# Side-chain swaps in a minibinder against a DUF86 domain-containing protein

A binder for this site must pair with charged groups that water already solvates well, while covering the nonpolar patches between them. The target, a DUF86 domain-containing protein from Actinomycetes, presents a largely helical surface where arginines and acidic residues lie among aliphatic side chains.

Target sequence: MNAHAGLEPGTVARLRDVHRLCLRAEALADRGREWFDSDPDLGVPHLAADSLVLKLGEAVRLPAEFLEERRADPTWRRAIGMRNRIAHEYDAVDYEIVWQVVSQHAGALRLTIEEVLGQEG

The starting design is an 86-residue minibinder that meets this surface with a four-stranded sheet.

Starting sequence: SEEVMRRRLIEVLKKVREVLEAGLPEGAYIVLEPEPGVRAYVWRDEGIVNIVIVIRDGDDVLYVELNVEDLEEALEAVKEEIEELE

Here is the predicted structure of the unmutated complex.
Amino acid sequence: MNAHAGLEPGTVARLRDVHRLCLRAEALADRGREWFDSDPDLGVPHLAADSLVLKLGEAVRLPAEFLEERRADPTWRRAIGMRNRIAHEYDAVDYEIVWQVVSQHAGALRLTIEEVLGQEG
Amino acid sequence: SEEVMRRRLIEVLKKVREVLEAGLPEGAYIVLEPEPGVRAYVWRDEGIVNIVIVIRDGDDVLYVELNVEDLEEALEAVKEEIEELE
């Protein structure tokens, strides 16, 4: 059993949830931009990405103490900002923002979480 | 074109600067759309100032994101961006 230095079990569980959601977002983005913009009538790729980003934003509602220690890290600042972005835009979502989350930001966050948890990549 | 993207970015950054200068309270969420194809989103969450700019010119998209620890640093970062572009 690998101890997670100074982290409460609930925080570790939440970090593992974030990690899993990041992997799913990356897998969605791996289908490519053309697929992401396909299906203009139903918008299935956009709906799937909306669901992942909304879940990701909720999962990064980590304890204030955890986040305060990491405010100097730009990846963690972006994660804090992401939490409410989709909620504010659900009527007129800008899918360039959603694409940037799934294609770029999720991977950066995943790597940072792996460092926090001491996991192999 | 790159010149159009650059000019539009400068103009919207100047409007973001005005928002920051007026003060951005915790929980504020502001959308700026100075012209079609140009949008800026400015919000504050747990003190972090977040700025996202999306500019479209035909098939080209410019995306800029800043997530800054506080309002004073955010204002300085925006001023620096404007200076580097001008």

All structures and effects on binding described here come from computation rather than experiment. Each design applies one or more swaps to the running best binder and is compared with it.

## p.Glu46Leu

Binder Glu46, in a loop, forms a salt bridge with target Arg83 and a backbone hydrogen bond to Arg71. The swap is expected to enhance affinity, and this design becomes the running best. Leu46 keeps the backbone bond and rests against target Leu67 and Ile80. Covering this nonpolar patch probably outweighs the lost salt bridge, especially as binder Asp45 still pairs with Arg83.

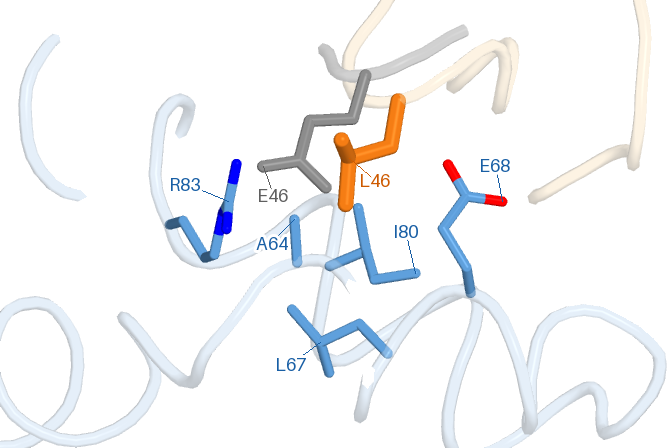
The p.Glu46Leu swap, with the old side chain in gray, the new one in orange, and target residues including Leu67, Ile80 and Arg83 in blue. These views use one predicted model apiece and draw its polar contacts as dashes; the discussion ignores those that don't recur across predictions.

## p.Val61Phe, p.Tyr63Phe and p.Glu65Asp

On binder strand 4, Val61 touches target Glu96, Tyr63 covers Glu96, Ile97 and Gln100, and Glu65 pairs with Arg78 and hydrogen-bonds to His105. Together, the swaps are expected to reduce affinity sharply and are dropped. Both phenylalanines retain contacts, although Phe63 leaves Glu96, and Asp65 pairs with target Arg78 and Arg85. These contacts do not explain so large a loss.

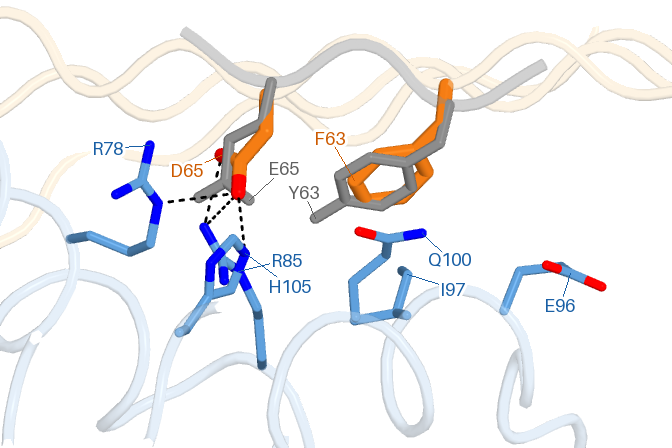
The p.Tyr63Phe and p.Glu65Asp swaps beside target Arg78, Arg85, Ile97 and Gln100.

## p.Asp45Lys

Binder Asp45, on strand 2, touches target Ile80, pairs with Arg83 and hydrogen-bonds to Asn84. Lysine here is expected to reduce affinity greatly, so aspartate stays. The binder can no longer be placed reliably on the target, plausibly because a positive charge beside Arg83 turns attraction into repulsion.

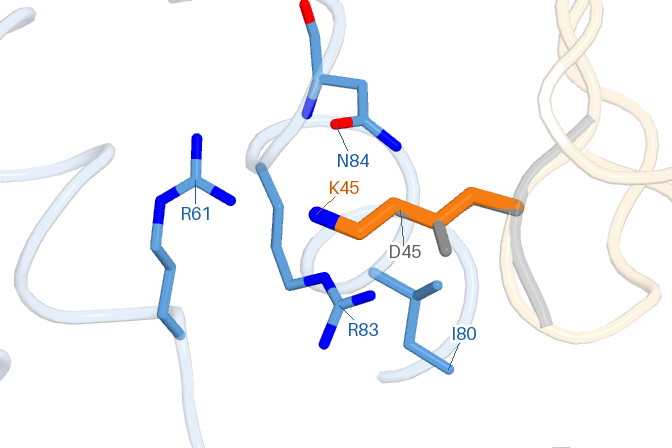
The p.Asp45Lys variant laid onto the earlier pose, near target Ile80, Arg83 and Asn84.

## p.Tyr41Arg, p.Gly47Glu and p.Val52Asp

Binder Tyr41 (strand 2) and Val52 (strand 3) both contact target Ile97, and the tyrosine hydrogen-bonds to Asp94. The binder's loop residue Gly47 grazes target Arg71. A large reduction in affinity is expected, and the running best stands. Arg41 loses the hydrogen bond, Glu47 remains peripheral, and Asp52 pairs with target Arg85. Placing two charges against nonpolar Ile97 may cost more than that pairing returns.

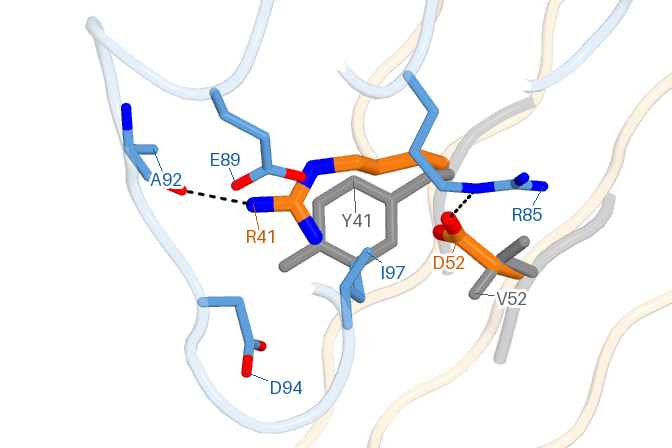
The p.Tyr41Arg and p.Val52Asp swaps with target Arg85, Asp94 and Ile97.

## p.Tyr29His, p.Tyr41Phe and p.Asn50Ser

Binder Tyr29 (strand 1) lies against target His88, Tyr41 engages Asp94 and Ile97, and Asn50 (strand 3) just reaches Arg77 and Gly81. Expected affinity is essentially unchanged, and the swaps are not kept. His29 still meets His88, Phe41 contacts Asp94 and Ile97 without the hydrogen bond, and Ser50 brushes Gly81. Retaining a ring at positions 29 and 41 may preserve enough packing.

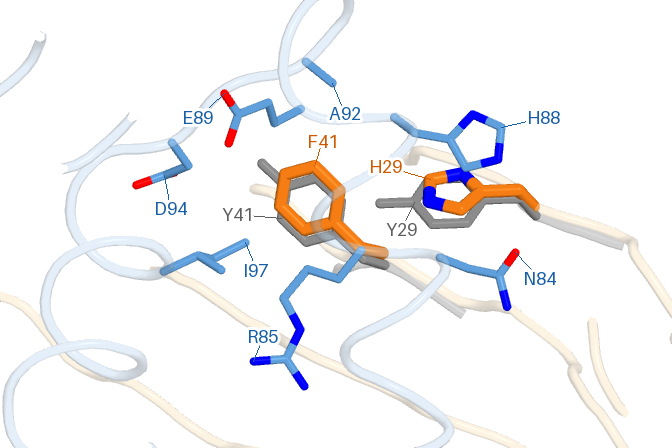
The p.Tyr41Phe and p.Tyr29His swaps with target His88, Glu89, Asp94 and Ile97.

## p.Glu65Gln

Binder Glu65 forms a salt bridge with target Arg78 and a hydrogen bond to His105. This swap alone is expected to reduce affinity severely and is discarded. No dependable binding arrangement emerges. Because glutamine is nearly the same size but neutral, the negative charge appears important beside the target's arginines.

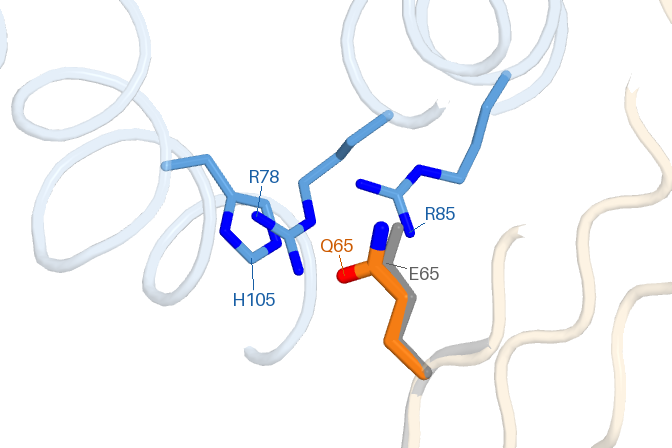
The p.Glu65Gln variant superimposed on the earlier pose, with target Arg78, Arg85 and His105.

## p.Val4Thr

Binder Val4 sits in helix 1 and has no lasting contact with the target. Threonine is expected to leave affinity about the same, so valine remains. Thr4 also stays off the interface, which probably accounts for the tolerance.

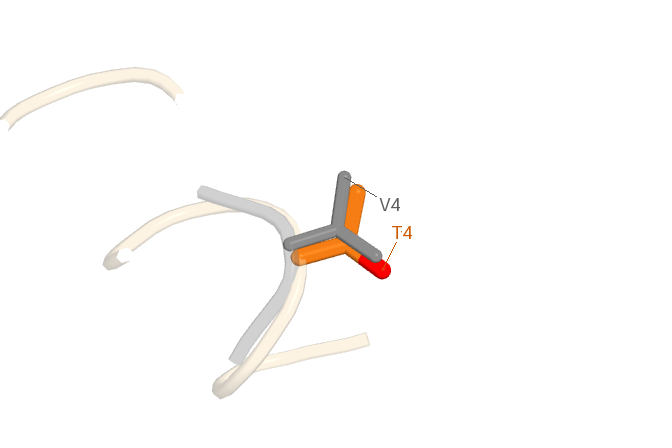
The p.Val4Thr swap, with no target residue close enough to draw.

## p.Trp43Ser, p.Asn50Ser and p.Glu69Pro

Binder Trp43, on strand 2, covers target Gly81 and Arg85 and hydrogen-bonds to the Gly81 backbone. Binder Asn50 skims target Arg77 and Gly81, while loop residue Glu69 touches Arg77 and makes a backbone hydrogen bond to Arg71. The combination is expected to enhance affinity, and all three swaps enter the running best.

Ser43 now hydrogen-bonds to target Asn84 and Ser50 to Arg85, while binder Asp45 trades its hydrogen bond to Asn84 for packing. Pro69 preserves the contacts of Glu69. Removing the bulky indole may let Arg85 settle against the sheet, and proline may stiffen the loop, but the contributions cannot be separated.

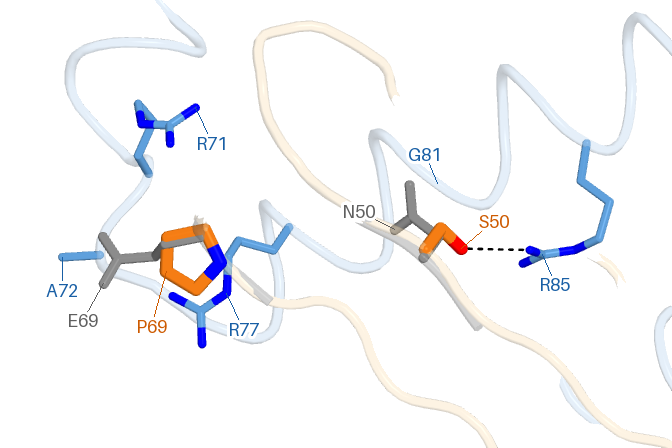
The p.Glu69Pro and p.Asn50Ser swaps with target Arg71, Arg77, Gly81 and Arg85.

## p.Lys15Ile, p.Ile48Val and p.Arg56Tyr

Binder Lys15, in helix 1, is off the interface. On strand 3, Ile48 contacts target Arg77 and Ile80, and Arg56 pairs with Asp94. Little change in affinity is expected, and the design is set aside. Ile15 makes no steady contact, Val48 keeps both partners and adds target Arg71, and Tyr56 hydrogen-bonds to Asp94, perhaps compensating for the salt bridge.

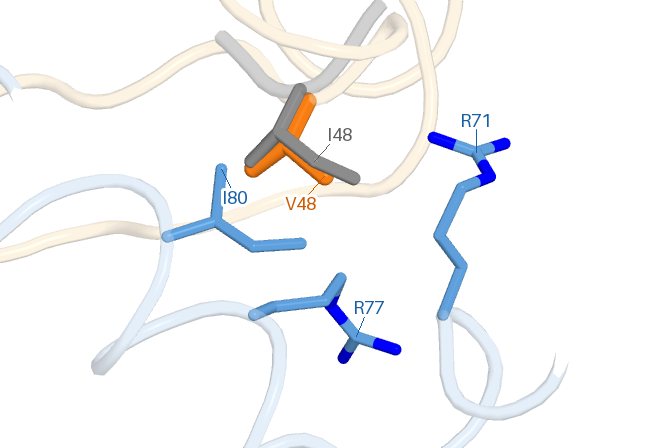
The p.Ile48Val swap among target Arg71, Arg77 and Ile80.

## p.Asp45Glu, p.Leu46Gly and p.Arg56Ile

Binder Asp45 and Arg56 form salt bridges with target Arg83 and Asp94, respectively, and Leu46 covers Leu67 and Ile80. These swaps are expected to reduce affinity greatly, and none is retained. The binding geometry becomes uncertain. Glycine removes the nonpolar side chain, isoleucine cannot form a salt bridge, and glutamate extends the acid's reach, so any of them could contribute.

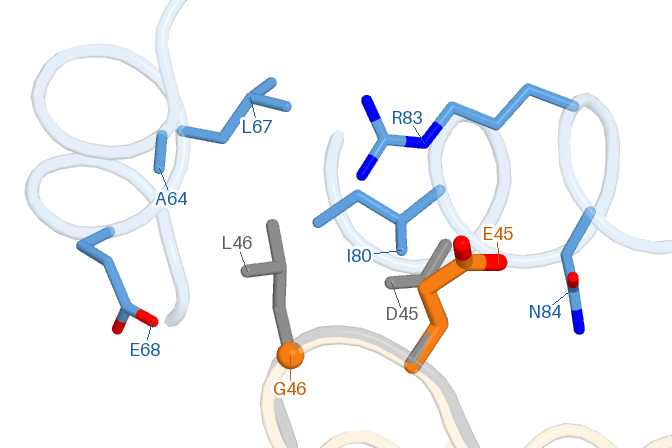
The p.Leu46Gly and p.Asp45Glu swaps laid onto the earlier pose, near target Leu67, Ile80 and Arg83.

## p.Tyr41Asp, p.Glu65Asp and p.Val68Ala

In the running best, Tyr41 lies against target Arg85, Glu89 and Ile97, while Glu65 touches Arg78 and pairs with Arg85. Binder Val68, on strand 4, grazes target Arg77. The design is expected to reduce affinity and is not adopted. Asp41 scarcely reaches Arg85, Asp65 pairs with Arg78 instead of Arg85, and Ala68 remains marginal. Lost ring packing and a shorter acid are both plausible causes.

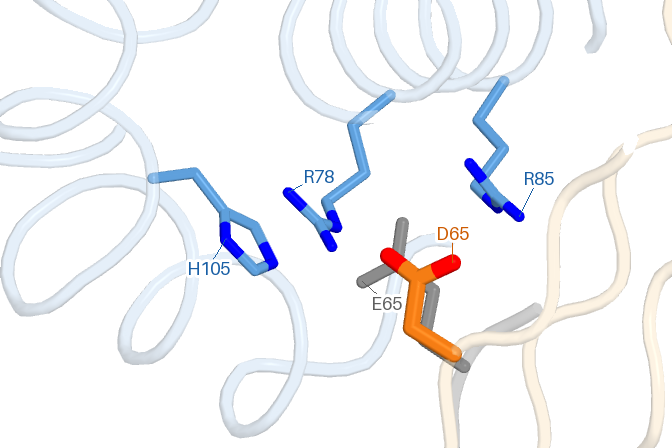
The p.Glu65Asp swap with target Arg78, Arg85 and His105.

## p.Tyr41Phe, p.Ser43Val and p.Val54Met

Binder Tyr41 contacts target Arg85, Glu89 and Ile97, Ser43 hydrogen-bonds to Asn84, and Val54 (strand 3) touches Asp94 and Glu96. Affinity is expected to be much reduced, so the running best is unchanged. Phe41 loses Arg85, Val43 touches Asn84 without the hydrogen bond, and Met54 reaches Ile97 as binder Val52 loses it. The missing bond or crowding by methionine may matter, since Phe41 is tolerated in an earlier combination.

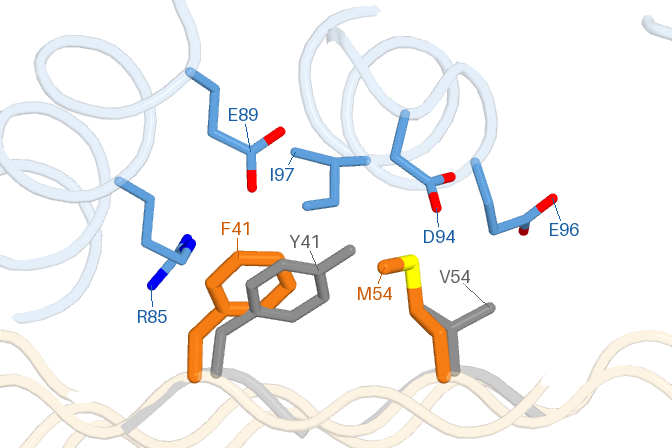
The p.Tyr41Phe and p.Val54Met swaps with target Arg85, Glu89, Glu96 and Ile97.

## p.Lys79Glu

Binder Lys79, in helix 2, makes no persistent target contact. Reversing its charge is expected to have no appreciable effect on affinity, and lysine is kept. Glu79 likewise finds no partner, suggesting that charge matters little at this position.

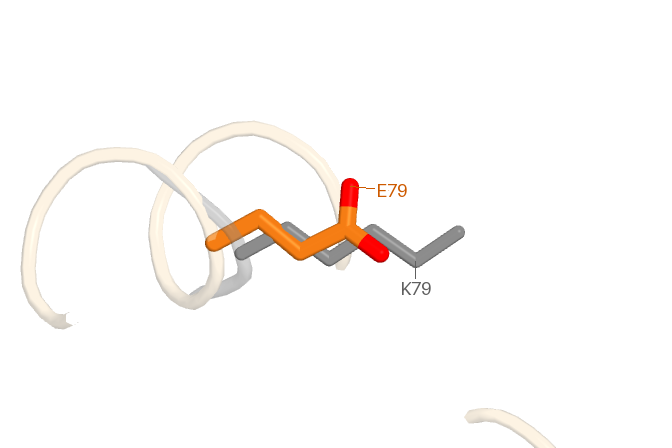
The p.Lys79Glu swap, with no target residue near enough to show.

## p.Arg44Ala, p.Ser50Asp and p.Val61Phe

Binder Arg44, on strand 2, has no steady target partner, whereas Ser50 hydrogen-bonds to target Arg85 and Val61 touches Glu96. The swaps are expected to reduce affinity steeply and are dropped. Ala44 brushes target Asn84, Asp50 meets Gly81 and pairs with Arg85, and Phe61 still touches Glu96. Stripping water from Asp50 may cost more than its salt bridge repays. Phe61 is also suspect, as both designs containing it fare poorly, though neither isolates it.

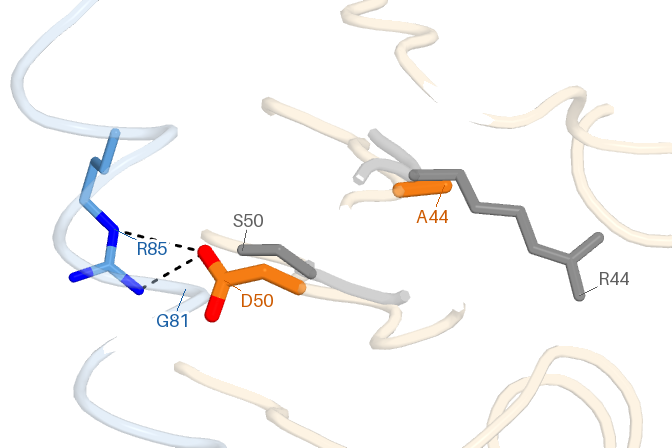
The p.Ser50Asp and p.Arg44Ala swaps with target Gly81 and Arg85.

## p.Ile48Val, p.Arg56Tyr and p.Glu73Asp

Binder Ile48 rests on target Arg77 and Ile80, Arg56 pairs with Asp94, and Glu73 (helix 2) lies off the interface. A large reduction in affinity is expected, and the design is discarded. Its position on the target is unresolved. The first two swaps are tolerated alongside p.Lys15Ile, so the difference may involve Asp73 or the combination, but the contacts offer no explanation.

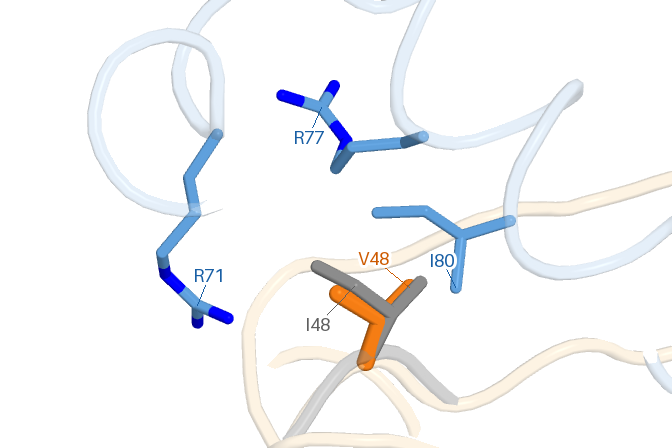
The p.Ile48Val swap laid onto the earlier pose, beside target Arg71, Arg77 and Ile80.

## p.Ile48Val, p.Val52Ala and p.Tyr63Glu

Binder Ile48 contacts target Arg77 and Ile80, Val52 meets Arg85 and Ile97, and Tyr63 covers Glu96, Ile97 and Gln100. This design is expected to reduce affinity strongly and is not carried forward. No reliable model of the complex results. The swaps probably thin the packing around Ile97, and Glu63 may also repel target Glu96.

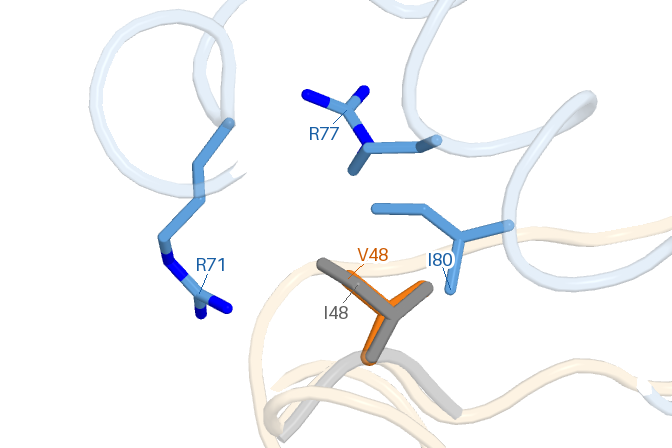
The p.Ile48Val swap from this design superimposed on the earlier pose, with target Arg71, Arg77 and Ile80.

## The final design

The overall best carries p.Trp43Ser, p.Glu46Leu, p.Asn50Ser and p.Glu69Pro. Together they are expected to enhance affinity greatly over the start, and the interface is predicted with confidence.

Final sequence: SEEVMRRRLIEVLKKVREVLEAGLPEGAYIVLEPEPGVRAYVSRDLGIVSIVIVIRDGDDVLYVELNVPDLEEALEAVKEEIEELE

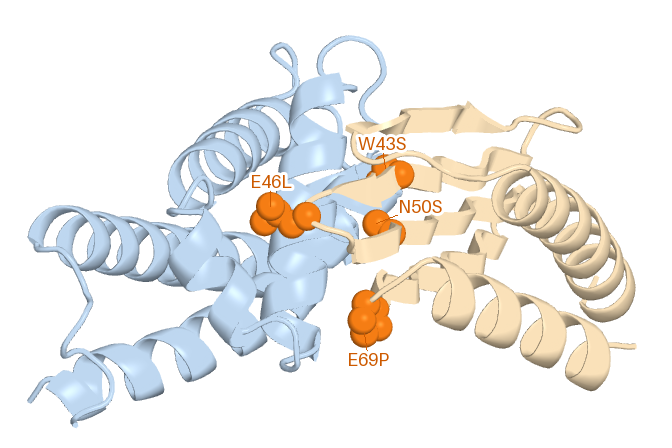
The final complex, with the target pale blue, the binder pale orange and side chains that differ from the start as orange spheres.

## What this target wants from a binder

The predictions favor acids at particular positions, with binder Asp45 facing target Arg83 and binder Glu65 beside target Arg78 and Arg85. They also favor covering two nonpolar patches. Binder Leu46 and Ile48 supply aliphatic side chains around target Leu67 and Ile80, while binder Tyr41, Val52 and Tyr63 surround target Ile97 with rings and a compact aliphatic group.

Small hydrogen-bonding serines at binder positions 43 and 50, facing target Asn84 and Arg85, are favored as a set with Pro69. Binder Tyr29 and Arg56 add contacts with target His88 and Asp94, though each is replaceable in at least one combination.

The predictions argue most directly against reversing the charge at binder position 45 or neutralizing it at 65. With less certainty, because the swaps come in groups, they disfavor acids at 41, 50, 52 and 63, a shorter acid at 65, glycine at 46, and added bulk at 54 or 61. A new salt bridge to target Arg85 does not by itself ensure higher predicted affinity.